# Side-chain substitutions in a minibinder against HPr

The target was the bacterial phosphocarrier protein HPr.

Target sequence: MRCVDLRIVNKLGLHARASSKFIQVARQFRCNIEIGVRDGELVDAKGILNLLTLAAGKGTVLTLRVNGEDEEDALEALKSIIADRFGEAE

Starting binder sequence: DEEEFEEKFEEAMKRIKESAEHMTKEEIKEIMADLKKELLKEGLSPDKLRKKLREFREFFRKIEKRLQ

Predicted starting complex, target first:
Amino acid sequence: MRCVDLRIVNKLGLHARASSKFIQVARQFRCNIEIGVRDGELVDAKGILNLLTLAAGKGTVLTLRVNGEDEEDALEALKSIIADRFGEAE
Amino acid sequence: DEEEFEEKFEEAMKRIKESAEHMTKEEIKEIMADLKKELLKEGLSPDKLRKKLREFREFFRKIEKRLQ
């Protein structure tokens, strides 16, 4: 099991498009993936309702918890799309 | 619980509406399809499900109209 804090860096934050991108990646992995605002409740990161209701803006620190056989691959992929601003120019 | 789901579902629709101008039609269609799957899985009574599906379709139509 891995648990890390990641900072949202894109201008629009975890808005609808970014949430959809996150889920597209998260669903490629078999491990359990949970996400939440730091110090908040963690929720299933493969559920679109959960992601859309996080309301995480630029600069928000999220806790990402991954647990399963492919947890390291999932963690690397999810860290990468966040660092890449979900493919957004800003 | 059913009340909590409805609150999250309404919030999700609001978030999509707020972000629609930053998304393509294809992106909106995909996220709306995912949201519909969540609605169908919730196990609402037939009457409630029909009402929510009608509301969902109407919301989607309004969003698509804005993008044209």
């Amino acid at each position: 099991m891995r648990c890390v804090d990641l900072r949202i860096v894109n201008k629009l934050g975890l808005h609808a498009r970014a949430s959809s991108k996150f889920i597209q990646v998260a669903r490629q992995f078999r491990c359990n993936i949970e996400i939440g605002v730091r110090d908040g409740e963690l929720v299933d990161a493969k559920g679109i309702l959960n992601l859309l209701t996080l309301a995480a803006g630029k600069g928000t620190v999220l806790t990402l918890r991954v647990n399963g056989e492919d947890e390291e691959d999932a963690l690397e992929a999810l860290k990468s799309i966040i660092a890449d601003r979900f493919g957004e120019a800003e | 619980d059913e009340e909590e789901f409805e609150e999250k579902f309404e919030e999700a629709m609001k978030r999509i509406k707020e972000s629609a101008e930053h998304m393509t039609k294809e992106e909106i269609k995909e996220i709306m399809a995912d949201l519909k799957k969540e609605l169908l899985k919730e196990g609402l009574s037939p009457d409630k499900l029909r009402k929510k599906l009608r509301e969902f379709r109407e919301f989607f139509r309004k969003i698509e109209k804005r993008l044209q």

All structures and effects on binding reported here were computed, not measured.

## Around the target's Ala16 and Leu52

With p.Ser19Glu, p.Leu40Arg and p.Lys65Glu installed in round 1, the design was predicted to be an inferior binder. In the binder's first helix, Glu19 kept serine's contact with target Ala16, hydrogen-bonded to its backbone and reached His15. The other mutations lay off the interface, yet binder Ile31 lost target Ile48 and Leu52. The starting design remained the template.

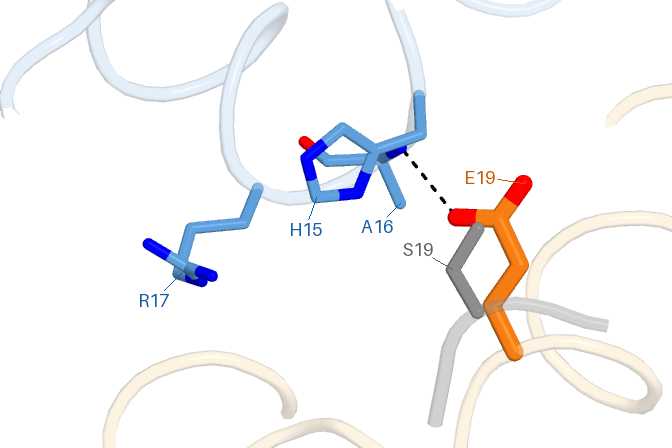
The p.Ser19Glu site, with the old side chain in gray, the new one in orange, and target His15, Ala16 and Arg17 in blue. In every panel, a dashed line is a polar contact in that particular model; the text goes by what most predictions agree on, which may be fewer bonds.

Taken together, p.Phe9Arg, p.Arg15Tyr and p.Glu27Gln in round 2 appeared to disfavor predicted binding strongly. No reliable complex emerged. Binder Arg15 had rested against target Leu52, and Glu27 had formed a salt bridge with target Arg17. Neutral glutamine cannot supply that charge pairing, one possible cause.

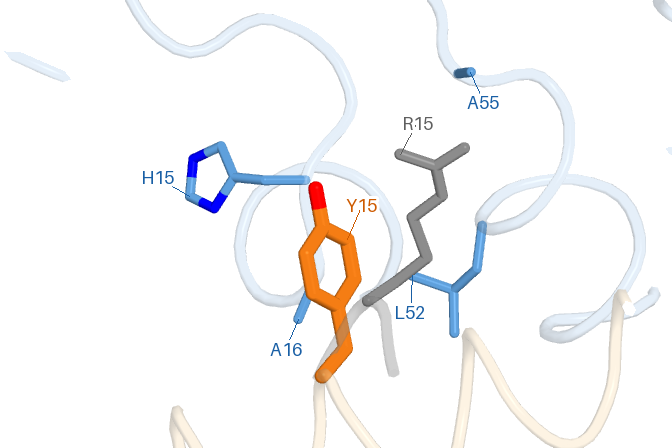
The p.Arg15Tyr site beside target His15, Ala16, Leu52 and Ala55.

With p.Arg15Gln, p.His22Gly and p.Glu38Gln in place for round 3, modelled binding was weaker than the template's. Gln15 traded packing against target Leu52 for a backbone hydrogen bond, Gly22 gave up histidine's contact with target Leu12, and Gln38 shifted from target Ile48 to Leu49. Reduced packing may have outweighed the new contacts.

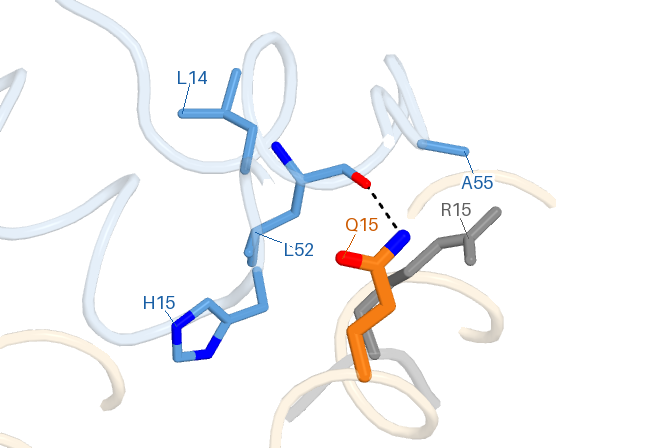
The p.Arg15Gln site among target Leu14, His15, Leu52 and Ala55.

## The surface from target Ser20 to Thr53

The round 4 mutant, carrying p.Ser19Glu, p.Asp34Gln and p.Glu38Gln, looked like an improvement in predicted binding. In the binder's second helix, Gln34 relinquished aspartate's salt bridge with target Arg27, but hydrogen-bonded to Ser20 and lay against Ile23 and Ile48. Gln38 bonded to the backbone of target Ile48 and Leu49, and Glu19 to target His15 and the Ala16 backbone.

Glutamine both donates and accepts hydrogen bonds, which plausibly suited this uncharged patch. Glu19 and Gln38 had each appeared in a weaker design, however, and no mutation was tested alone. All three were carried forward as the new template.

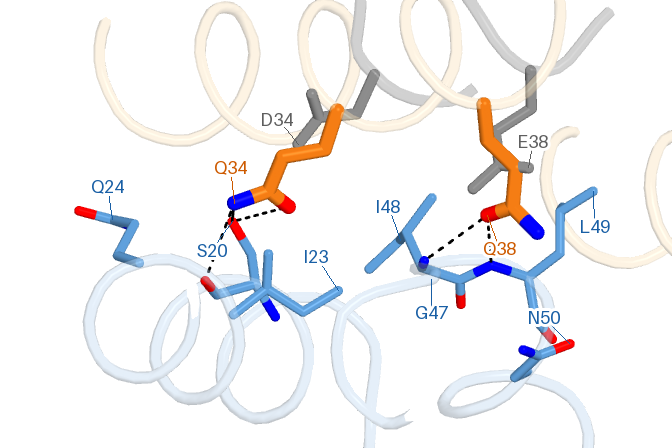
The p.Asp34Gln and p.Glu38Gln sites facing target Ser20, Ile23, Gln24 and Gly47 to Asn50.

Under p.Phe9Trp, p.Ala12Arg and p.Glu30Ile in round 5, predicted affinity went down. Trp9, like phenylalanine, only grazed target Leu49. The longer Arg12 reached target Leu49 and Thr53, perhaps displacing binder Lys8, which lost both. Ile30 still touched target Gln24 but forfeited glutamate's salt bridge with Arg27.

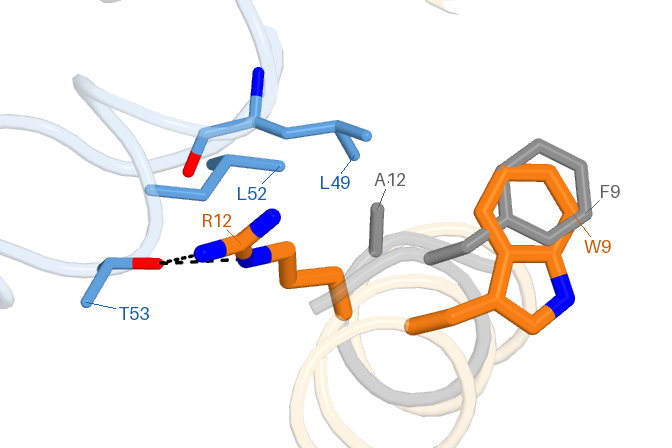
The p.Ala12Arg and p.Phe9Trp sites near target Leu49, Leu52 and Thr53.

Round 6 modelled p.Lys8Phe, p.Arg15Met and p.Glu19Leu, which appeared to impair binding severely. The binder adopted a different pose, with Phe8 against target Leu49 and Leu52, Met15 reaching Ala16 and Ile48, and Leu19 beside Ser20 and Gln24. Nonpolar side chains could not reproduce the hydrogen bonds of Arg15 and Glu19, which may have helped orient the helix.

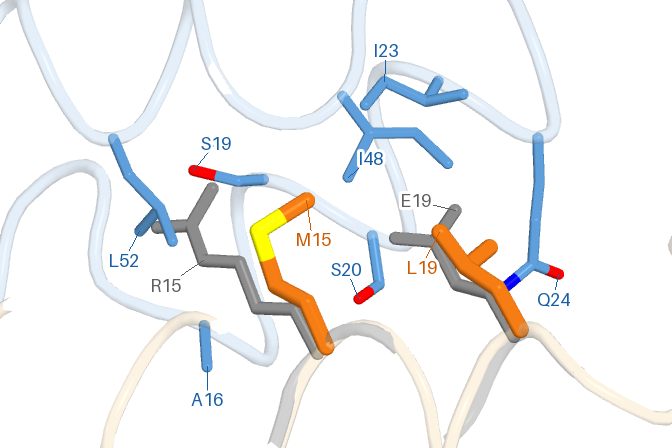
The p.Arg15Met and p.Glu19Leu sites near target Ala16, Ser20, Gln24, Ile48 and Leu52, with the old binder laid onto the new pose.

With p.Lys8Glu, p.Met23Arg and p.Gln38Arg installed, round 7 gave a far inferior predicted binder. It could not be placed with confidence. Arginine at binder loop position 23, where methionine had touched target Arg17, risked charge repulsion. Arg38 may have fitted poorly against the backbone that Gln38 had bound, while Glu8 reversed a charge beside target Leu49 and Thr53.

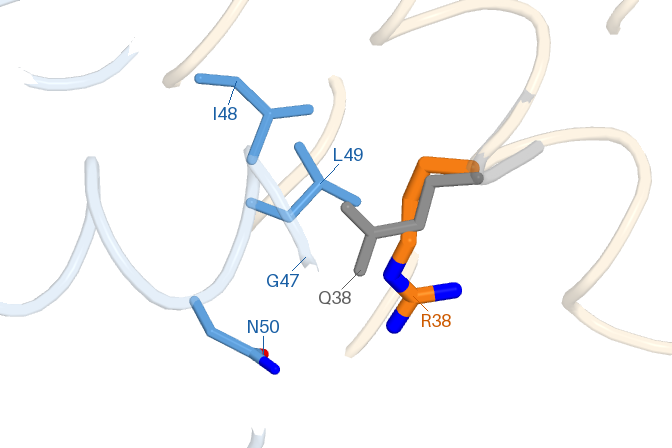
The p.Gln38Arg site near target Gly47 to Asn50, with the variant laid onto the template's pose.

## Along the target's Ala16–Arg27 helix

In round 8, the combination of p.Arg15Gln, p.His22Gly and p.Glu26Ala appeared to favor predicted binding. Gln15 only brushed target Leu52, which arginine had gripped, and positions 22 and 26 made no lasting contact before or after. Elsewhere, binder Phe9 settled against target Leu49 and Glu27 gained a salt bridge with target Lys21.

The mutated residues' own contacts did not explain the gain. Gln15 and Gly22 had also featured in the weaker round 3 design, so their value may depend on context. All three mutations joined the template.

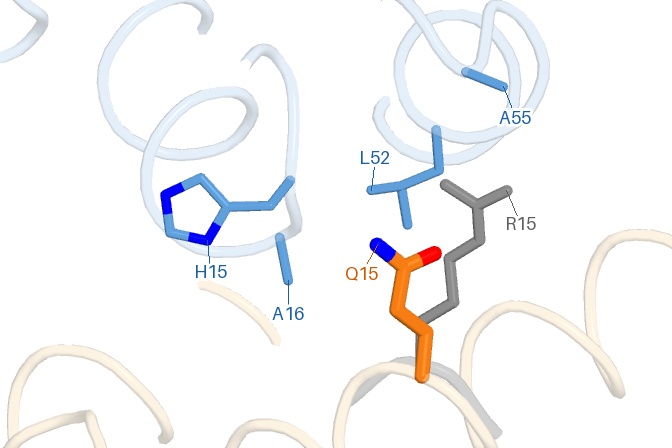
The p.Arg15Gln site beside target His15, Ala16, Leu52 and Ala55.

With p.Gln15Ala, p.Ile31Glu and p.Leu35Met in place in round 9, predicted binding was much weaker than the template's. No dependable pose was found. Binder Ile31 had covered target Ala16 and Ser20, and Leu35 had met target Ile48 and Leu49. Burying a carboxylate at position 31 was a plausible cost, since charged groups resist leaving water.

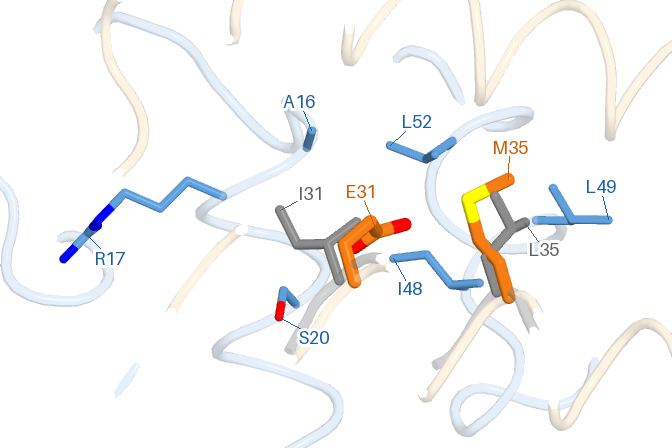
The p.Ile31Glu and p.Leu35Met sites near target Ala16, Ser20, Ile48 and Leu49, with the variant laid onto the template's pose.

The p.Glu19Lys, p.Glu27Gln and p.Ile31Leu mutant of round 10 looked like a large step backward in predicted binding. Its placement was uncertain. It removed the acids that had engaged target His15, Arg17 and Lys21 and added a positive charge near that basic patch, probably a greater disturbance than exchanging isoleucine for leucine.

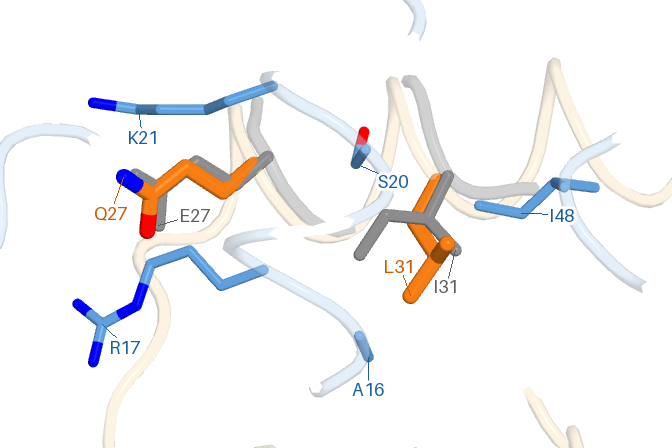
The p.Ile31Leu and p.Glu27Gln sites near target Ala16, Arg17, Ser20, Lys21 and Ile48.

Under p.Lys8Glu, p.Glu27Val and p.Gln34Thr in round 11, predicted affinity fell sharply. Again, no credible complex formed. Val27 could not pair with target Arg17 or Lys21, and threonine was probably too short to span target Ser20, Ile23 and Ile48 as Gln34 had. Binder Lys8 had made only glancing contact.

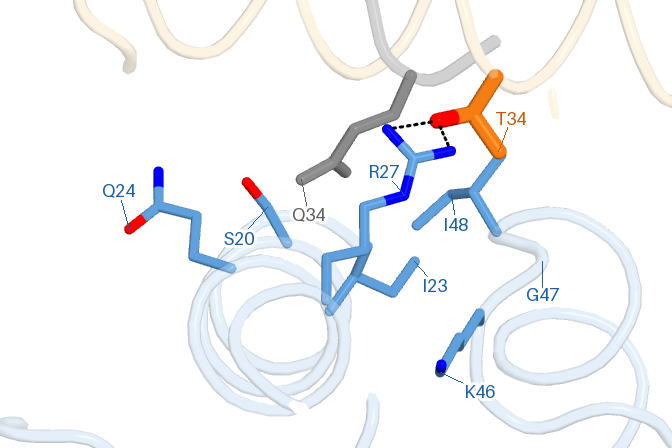
The p.Gln34Thr site among target Ser20, Ile23, Gln24, Arg27 and Ile48.

## The flanks at target Leu49 and Arg27

Round 12 modelled p.Lys8Arg, p.Gln15Lys and p.Gln38Glu, which appeared to leave binding essentially unaffected. Arg8 added hydrogen bonds to target Asn50, Thr53 and the Leu49 backbone, while Lys15 remained peripheral. Glu38 kept the bond to target Ile48's backbone but not Leu49's, and binder Glu30 lost its salt bridge with target Arg27. Gains and losses may have cancelled, and the template was retained.

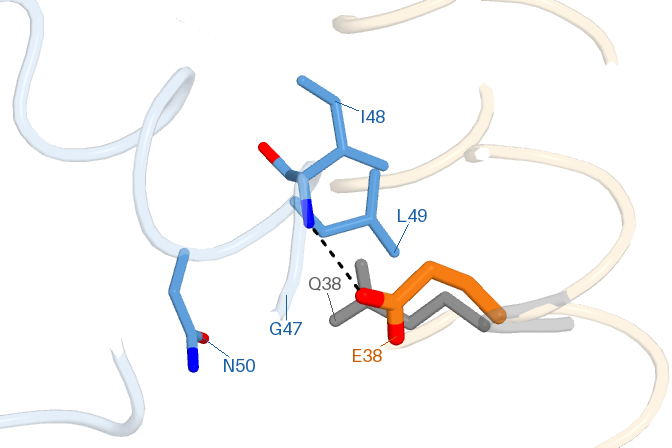
The p.Gln38Glu site facing target Gly47, Ile48, Leu49 and Asn50.

With p.Phe5Ala, p.Lys8Leu and p.Gln15Ile installed, round 13 yielded a much poorer predicted binder. Leu8 gained packing against target Leu49 and Thr53, and Ile15 against Leu52. However, Ala5 scarcely reached Leu49, which phenylalanine had covered, and binder Phe9 lost it too. Binder Met23 also left target Arg17, and Glu27 left Lys21. The added hydrophobic contacts apparently did not compensate.

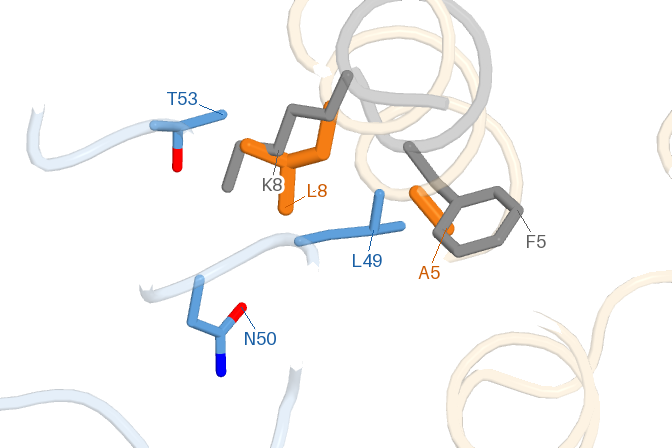
The p.Lys8Leu and p.Phe5Ala sites near target Leu49, Asn50 and Thr53.

In round 14, p.Glu19Val, p.Met23Gln and p.Glu30Tyr together appeared to disfavor predicted binding heavily. The pose was unresolved. Valine could not hydrogen-bond to target His15 as Glu19 had, glutamine replaced the methionine against target Arg17, and tyrosine lacked Glu30's charge for target Arg27. Any of these might have contributed.

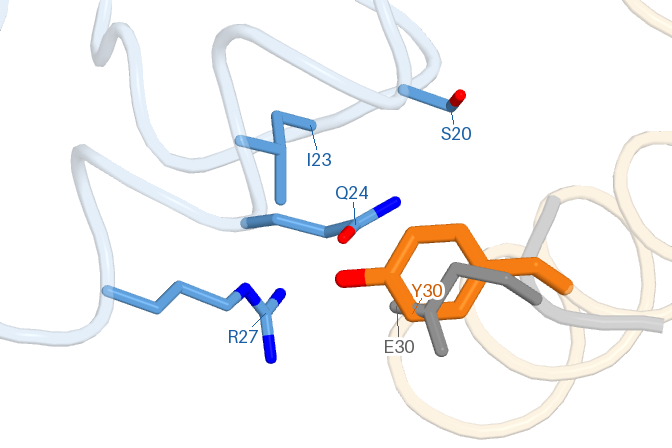
The p.Glu30Tyr site beside target Ser20, Ile23, Gln24 and Arg27.

With p.Asp1Ser, p.Ile31Thr and p.Gln38His in place in round 15, modelled binding was weaker than the template's. Position 1 stayed clear of the target. The smaller, polar Thr31 hydrogen-bonded to target Ser20 but no longer covered Ala16, and His38 retained the bond to target Leu49's backbone but not Ile48's. Either loss could have mattered.

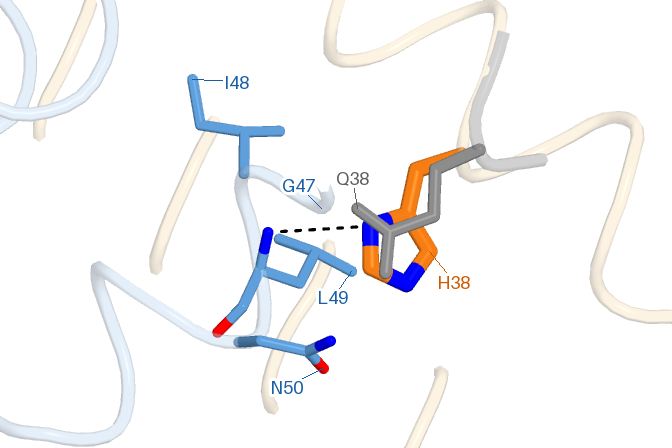
The p.Gln38His site facing target Gly47 to Asn50.

The round 16 mutant, with p.Phe5Leu, p.Glu30Asp and p.Leu39Lys, looked like a major setback in predicted binding. Leu5 held target Leu49 more loosely than phenylalanine had, and Lys39 newly grazed it. Asp30 kept the salt bridge with target Arg27 and bonded to Ser20 and Gln24, while binder Gln34 lost its bond to the Ser20 backbone. These modest shifts did not readily explain so large a decline.

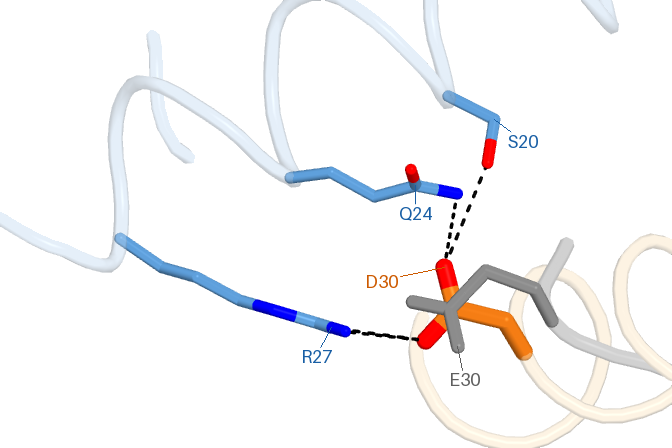
The p.Glu30Asp site near target Ser20, Gln24 and Arg27.

Under p.Phe5Leu, p.Lys14Glu and p.Lys37Asp in round 17, predicted affinity held steady. Leu5 again had little contact with target Leu49, though binder Lys8 now leaned against it, and positions 14 and 37 stayed off the interface. This suggested that Asp30 or Lys39, rather than Leu5 alone, underlay the preceding decline. The template was unchanged.

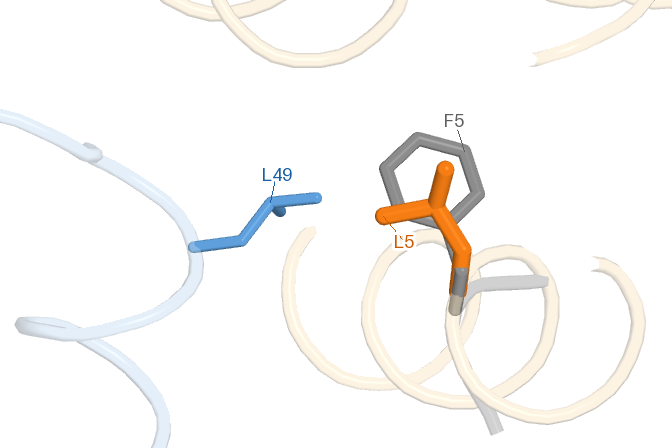
The p.Phe5Leu site beside target Leu49.

## The interface as a whole

The best design was that of round 8, combining p.Arg15Gln, p.Ser19Glu, p.His22Gly, p.Glu26Ala, p.Asp34Gln and p.Glu38Gln. Its interface was confidently modelled, and its predicted binding far exceeded the starting design's.

Final binder sequence: DEEEFEEKFEEAMKQIKEEAEGMTKAEIKEIMAQLKKQLLKEGLSPDKLRKKLREFREFFRKIEKRLQ

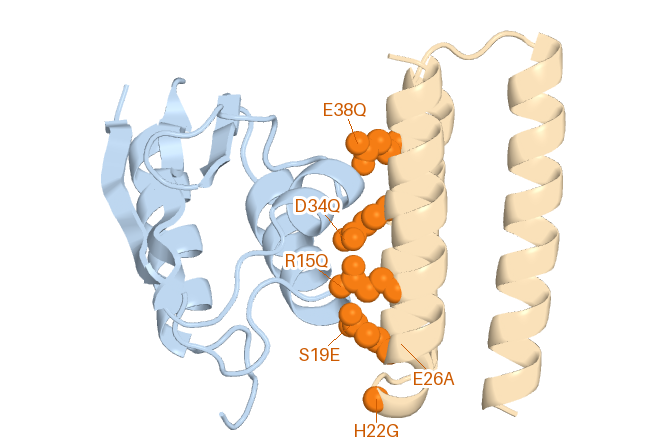
The final complex, with the target in pale blue, the binder in pale orange and the side chains that differ from the start as orange spheres.

Although mutations were only tested in groups, the predictions favored acids facing the target's basic residues: binder Glu19 at His15, Glu27 at Arg17 and Lys21, and Glu30 at Arg27. They favored glutamine at binder position 34, against target Ser20, and at 38, against the Ile48–Leu49 backbone, where glutamate also appeared tolerable. Nonpolar binder residues completed the interface: Ile31 over target Ala16 and Ser20, Leu35 on Ile48 and Leu49, Phe5 and Phe9 on Leu49, and Met23 along Arg17.

The predictions argued against removing those acids, placing positive charge near target His15 and Arg17, making binder position 31 polar, or shortening position 34 or, as far as alanine, position 5. Extra hydrophobic bulk at binder positions 8 and 15 occurred only in designs predicted to bind much more weakly.